The target is a bacterial 3-hydroxyacyl-CoA dehydrogenase family protein.

Target sequence: IPVRKEKAGYVLDSLLVPLLNAAADLAAGGYAEPEDVDKVWRIATGAPMGPFQIYDIIRLNTPYNILSHGDEHAQSLAAWLKENYIDKGRLGIASGEGFYSYKPSAD

Starting minibinder: GAEELREEILRLAEELAEADDDEAEEITQRLIDAVIRYVKIVDDDGEDGGMGSDEEIFRLIATVVFAFVAFAARRRARRRRRRRRQ

Co-folded model of the target and the binder:
Amino acid sequence: IPVRKEKAGYVLDSLLVPLLNAAADLAAGGYAEPEDVDKVWRIATGAPMGPFQIYDIIRLNTPYNILSHGDEHAQSLAAWLKENYIDKGRLGIASGEGFYSYKPSAD
Amino acid sequence: GAEELREEILRLAEELAEADDDEAEEITQRLIDAVIRYVKIVDDDGEDGGMGSDEEIFRLIATVVFAFVAFAARRRARRRRRRRRQ
């Protein structure tokens, strides 16, 4: 069995990409708002974060660069991220705005 | 620096996977904060935003996400056992 420690990390990457792509498809297609997708995800899984919260935490540049080197579908999602968020300076928490708006941390 | 934060994130992810409900909320906040700091450091260091750092960030967050999934699955199993005891 060729499974190794690095293989386990690779497997997790391989599962996360389709998850984030599926979430992006819902929003890009106008089927659901990012906030609603995240709510359904949190309720359904019990996890504290949904896919669009994850996007904002890692910055949209990260998934954009990965998607840009993928297949045609991945590249269409990359274009959607670029046109609707990245080109507008909406990169995530670090930039103060992404799929969500962030205020200076004071809570 | 960045390497120390990466190691802390991985450690917190392991802790989360085995955490009680009471512990999980605190560990989650610490994980989120650590990832945000890690991304900022990597972003500051990147002159060209190389593909290697993006892939490493993605790999790191993937570990965190699936630690959350493992925790949620364990919590569901505990809740089913509690219901049967009534």

All structures and binding outcomes here come from computation, and none from laboratory measurement.

The first mutant, V39→S + T63→R, decreases predicted affinity. The binder's V39 rests against target I58 and R59, while its T63 only grazes target L12. The mutant cannot be placed on the target with confidence, so its contacts are unknown. Losing a nonpolar side chain at 39 or adding a long, charged one at 63 could each be responsible.

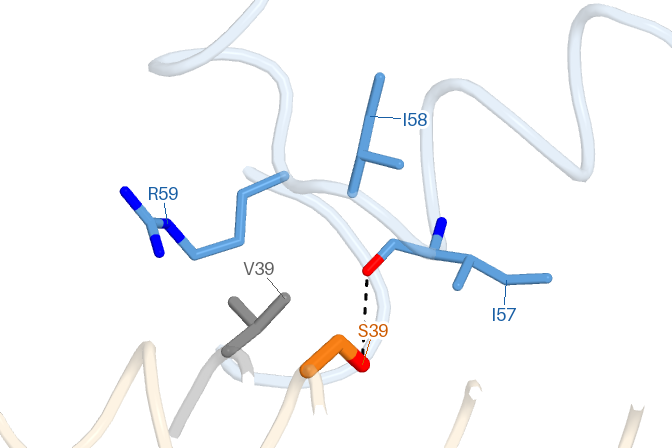
V39→S beside target I57, I58 and R59, with the old side chain in gray, the new one in orange and target residues in blue. In every panel, a dashed line is a polar contact in that particular model; only those that persist from model to model count as bonds in the text.

I32→Y + D54→E is predicted to be damaging. In the parent sequence, I32 lies against target M49 and I57, and D54 forms a salt bridge with target R59 and hydrogen bonds with target T62 and N65. Both replacements are larger and may fit poorly, but the modelled complex is too uncertain to tell.

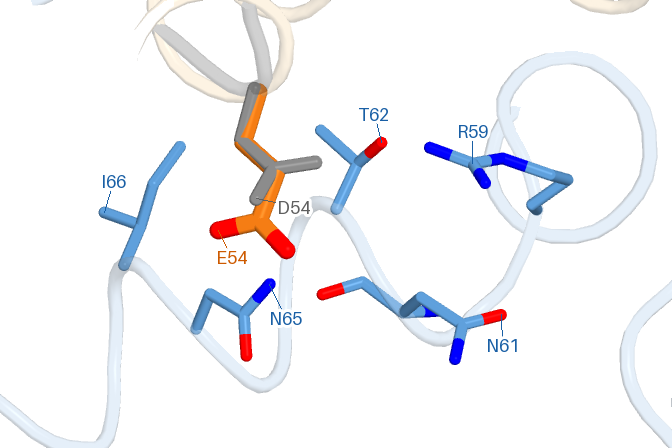
D54→E, overlaid on the parent's pose, near target R59, T62 and N65.

With I57→F + F66→Y, predicted affinity decreases sharply. The binder's I57 normally touches target I58, and its F66 meets target L12 and L15. No reliable binding arrangement emerges. A ring at 57 may be too bulky, or tyrosine's hydroxyl may be unwelcome among the leucines.

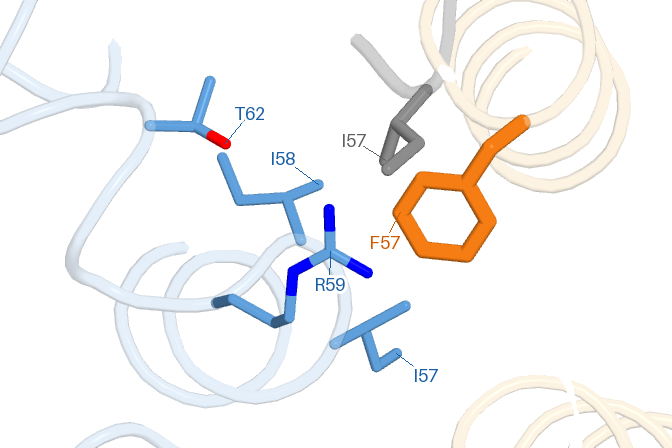
I57→F with target I57, I58, R59 and T62.

F58→L + I61→M increases predicted affinity. Both positions lie on the binder's third helix. F58 spreads across target D13, L16, V17, L20, I58, T62 and I66, whereas the smaller leucine keeps just T62 and I66. Meanwhile, methionine at 61 extends that position's reach from target I58 to L16, I54 and I57 as well, so its flexible chain may fill this hydrophobic patch better.

Nearby, binder M51 and D54 gain contact with target I66, and D54 gives up its hydrogen bond to target T62. Both mutations enter the parent sequence.

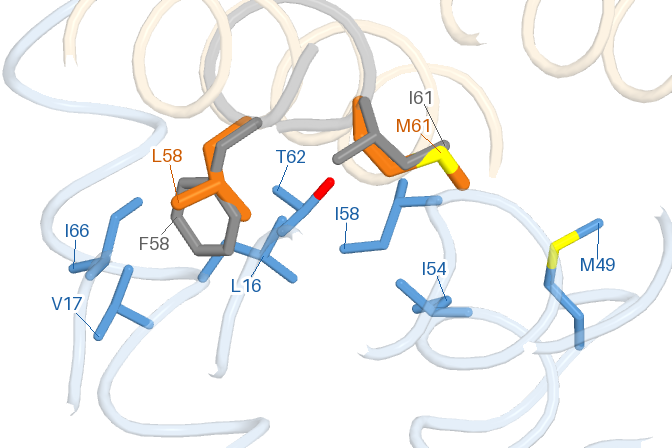
F58→L + I61→M among target L16, V17, I54, I58, T62 and I66.

Predicted affinity decreases with D54→H + R76→V. Histidine keeps the hydrogen bond to target N65 but lacks aspartate's negative charge, and the salt bridge to target R59 disappears. Valine at 76 loses arginine's light contact with target A44, T45 and G46. Binder V65, F66 and A72 also lose contacts, suggesting that the third helix sits less well, though either mutation could be the cause.

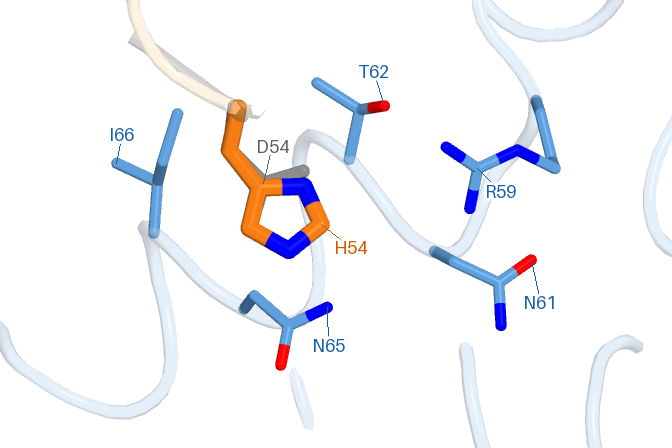
D54→H near target R59, T62, N65 and I66.

F68→Q + F71→S is predicted to be advantageous. The binder's F68 lies against P48 and M49 in a target loop, and glutamine retains only P48. Position 71 has no consistent contact with the target before or after. Polar side chains may suit these positions better than greasy rings, but the contacts do not explain the gain. The pair is carried forward.

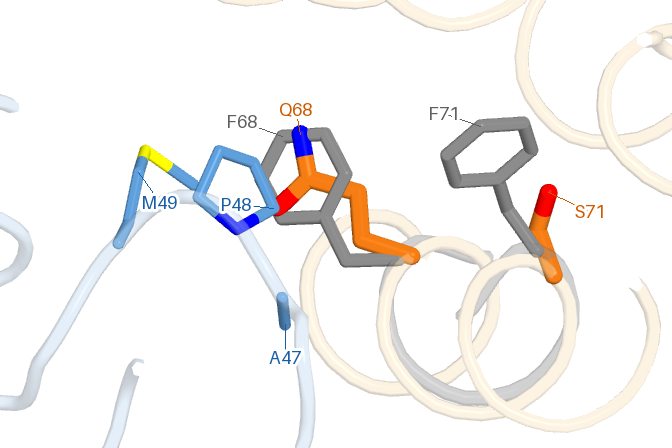
F68→Q + F71→S beside target A47, P48 and M49.

The reversion L58→F decreases predicted affinity. Phenylalanine recovers its broad footprint, adding target D13, L16, V17, L20 and I58 to the T62 and I66 that leucine touches. Because this mutation stands alone, it shows that leucine is favored here, at least with M61 present. The ring may crowd the site, and touching more residues need not mean a better fit.

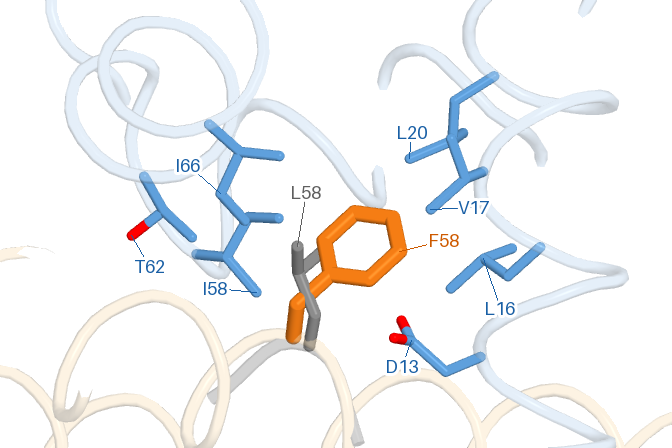
L58→F among target D13, L16, V17, L20, I58, T62 and I66.

V35→L, on the binder's second helix, is predicted to be damaging. Valine sits against target I57, but leucine only brushes it despite being larger. Farther away, binder R76 loses its hydrogen bond to the backbone of target T45. Valine branches closer to the backbone, and that compact shape probably suits this spot better.

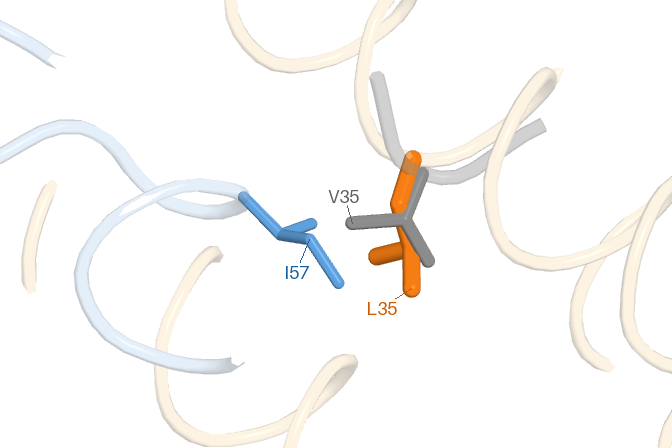
V35→L next to target I57.

K40→Y + D43→E is predicted to be tolerated. Neither lysine nor tyrosine at 40 engages the target steadily. Glutamate at 43 still touches target R59 but does not form aspartate's salt bridge, and the bridge from binder D54 to the same arginine goes too. These ion pairs therefore seem dispensable in this mutant. With no clear gain, the parent sequence stays as it is.

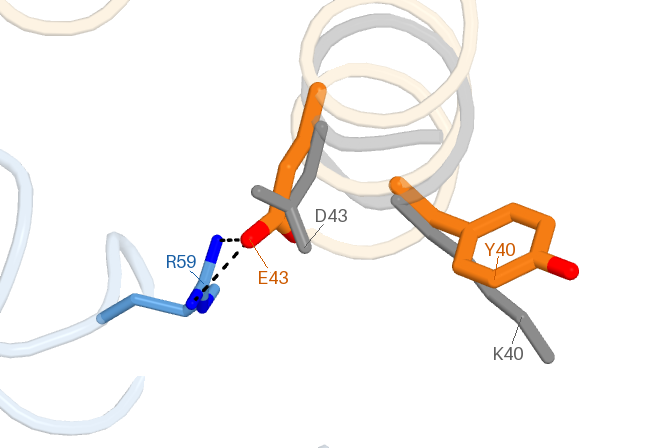
K40→Y + D43→E with target R59.

Combining V35→L + L58→F brings a large decrease in predicted affinity. L35 again makes only glancing contact with target I57, and F58 spreads onto target L16, V17, L20 and I58. A new contact between binder M51 and target N65 does not compensate. Each mutation is unfavorable alone, and their costs appear to accumulate.

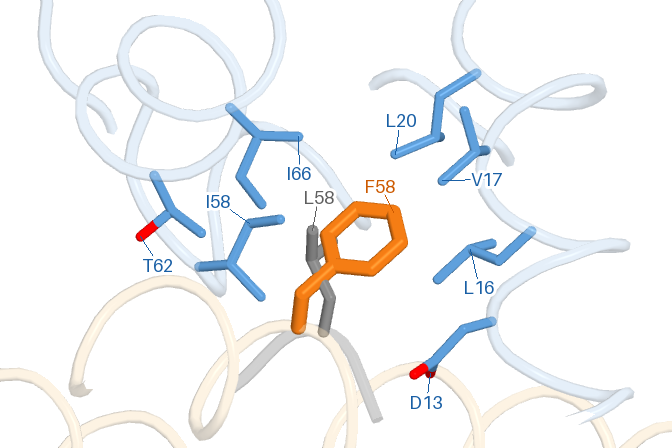
L58→F with target L16, V17, L20, I58, T62 and I66.

K40→Y + L58→F is predicted to be highly damaging. Y40 stays clear of the target, while F58 takes up a broad footprint that now includes target P63. Binder D54 loses its salt bridge to target R59. Phenylalanine likely accounts for part of the decline, but the contacts do not establish why the pair fares worse than L58→F alone.

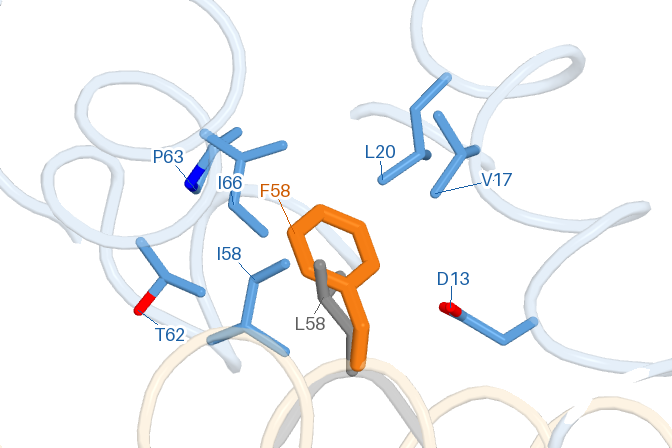
L58→F with target V17, L20, I58, T62, P63 and I66.

Predicted affinity decreases steeply for D54→M + I57→A, and the model finds no dependable placement for the binder. Methionine cannot reproduce D54's salt bridge to target R59 and is a poor hydrogen-bonding partner for target N65. Alanine removes most of the side chain that meets target I58 and T62. Weakening neighboring polar and hydrophobic contacts together may be more than the interface can absorb.

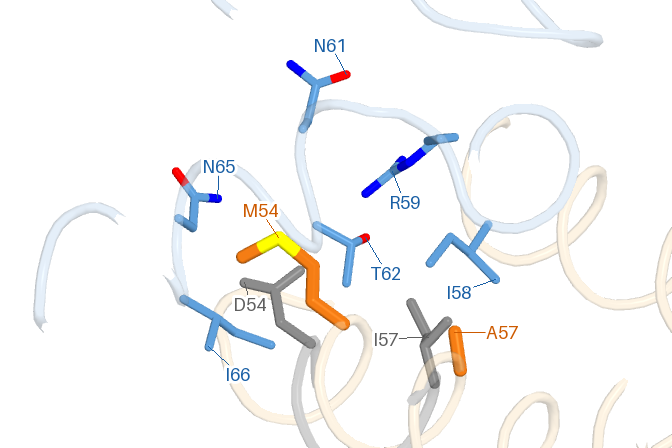
D54→M + I57→A near target I58, R59, T62 and N65.

L58→F + F66→G is predicted to be severely damaging. F58 again extends across the target's helices, while glycine at 66 abandons the contacts with target L12, L15 and L16. Binder T28, A72 and R76 also lose their interactions with target P48, G46 and T45, respectively. Glycine tends to destabilize helices, so beyond the cost of F58, this mutant may both vacate a hydrophobic site and loosen the third helix.

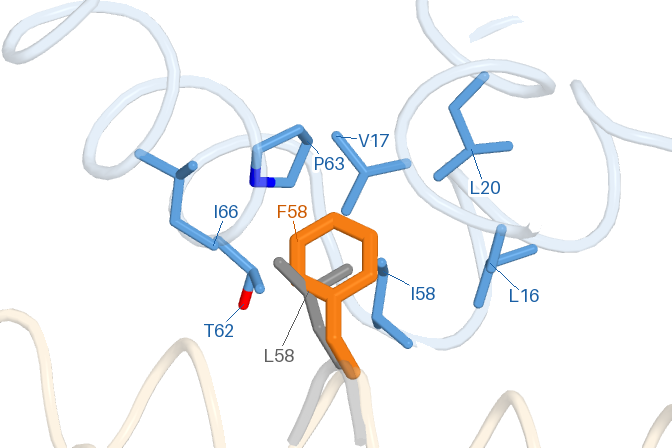
L58→F with target L16, V17, L20, I58, T62, P63 and I66.

Shortening two side chains on the second helix, I32→A + I36→S, decreases predicted affinity. Binder I32 touches target M49 and I57, but alanine no longer reaches them. Binder I36 rests on target I93, whereas serine only skims target I57 and I93. The lost hydrophobic contact is a plausible cause, although the share of each position is unknown.

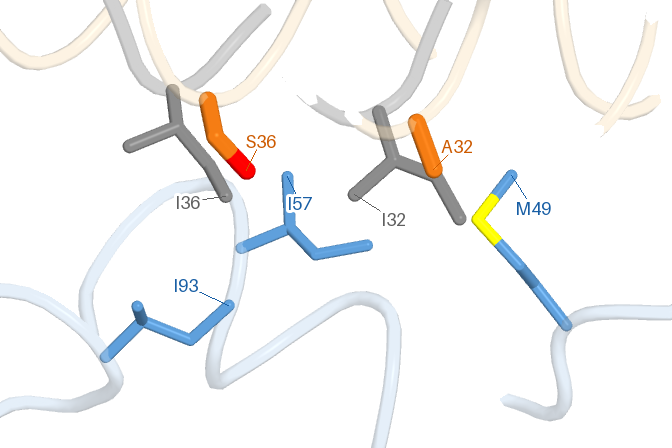
I32→A + I36→S facing target M49, I57 and I93.

T28→D increases predicted affinity. Like threonine, aspartate at this second-helix position touches target P48, and the contact changes occur elsewhere. Binder I36 gains target I57 as binder I32 loses it, and binder M51 gains target N65. Binder R76 moves its hydrogen bond from the backbone of target T45 to that of I43. A small shift in how the binder sits may explain the benefit, since the new charge has no evident partner on the target. D28 joins the parent sequence.

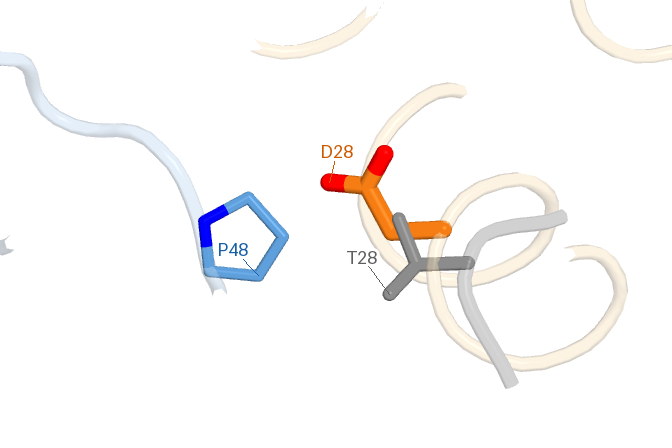
T28→D beside target P48.

Predicted affinity is about unchanged by M51→L + I57→V. Leucine at 51 preserves methionine's contacts with target N65, I66 and H69, and valine at 57 still meets target I58 and T62. Binder D54 loses its salt bridge to target R59, again at no apparent cost. These conservative swaps seem to cover the same surface, and neither is kept.

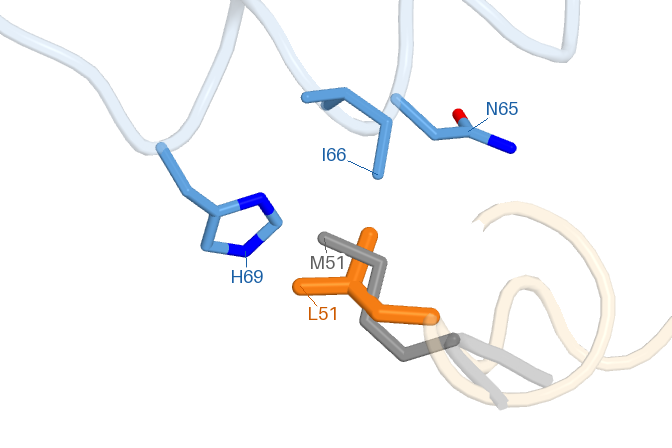
M51→L near target N65, I66 and H69.

M51→E is predicted to be tolerated. Glutamate loses methionine's contacts with target N65 and I66 and only just reaches H69. That so little changes suggests that position 51 contributes little, or that glutamate offsets the loss in a way the contacts do not show. The parent sequence retains methionine.

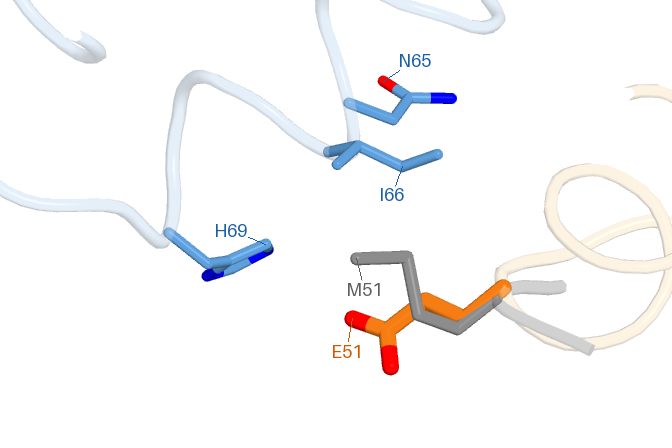
M51→E near target N65, I66 and H69.

The best design overall carries T28→D + F58→L + I61→M + F68→Q + F71→S. Its interface is modelled with confidence, and its predicted affinity is far higher than that of the starting design.

Final sequence: GAEELREEILRLAEELAEADDDEAEEIDQRLIDAVIRYVKIVDDDGEDGGMGSDEEILRLMATVVFAQVASAARRRARRRRRRRRQ

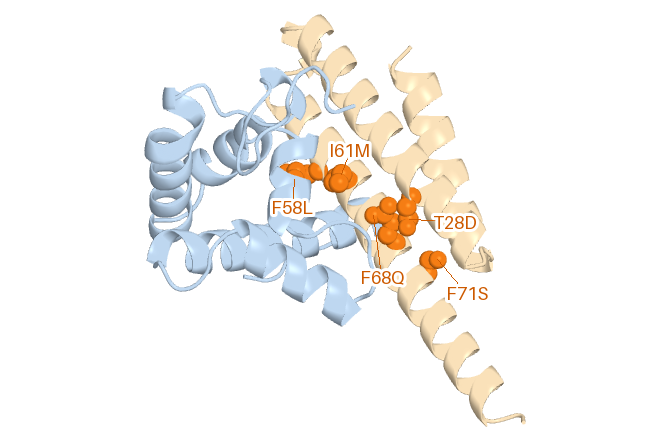
The whole final complex, with the target in pale blue, the binder in pale orange and side chains that differ from the start as orange spheres.

For this target, the predictions favor a well-fitted hydrophobic face on the binder's third helix. Position 58 prefers leucine to phenylalanine against target V17, T62 and I66. Beside it, M61 spans target L16, M49, I54, I57 and I58, though its benefit is never tested alone. Binder F66 covers target L12, L15 and L16, supported by binder A62 and V65, and a branched aliphatic residue at 57 meets target I58 and T62. On the second helix, the predictions favor valine over leucine at 35 and support keeping nonpolar I32, I36 and V39, which together cover target M49, I57, I58 and I93.

Around this core, the favored side chains are polar: aspartate at 28, and glutamine at 68 paired with serine at 71. Binder D54 is worth keeping near target R59 and N65, since every mutant replacing it fares worse, but each of those has a second mutation and the salt bridge itself appears optional. Position 51 accepts either a nonpolar or an acidic side chain.

The clearest things to avoid are phenylalanine at 58 and leucine at 35. On the weaker evidence of paired mutations, the predictions also discourage aromatic rings at 32 and 57, tyrosine or glycine at 66, and trimming the binder's hydrophobic contact residues to alanine or serine.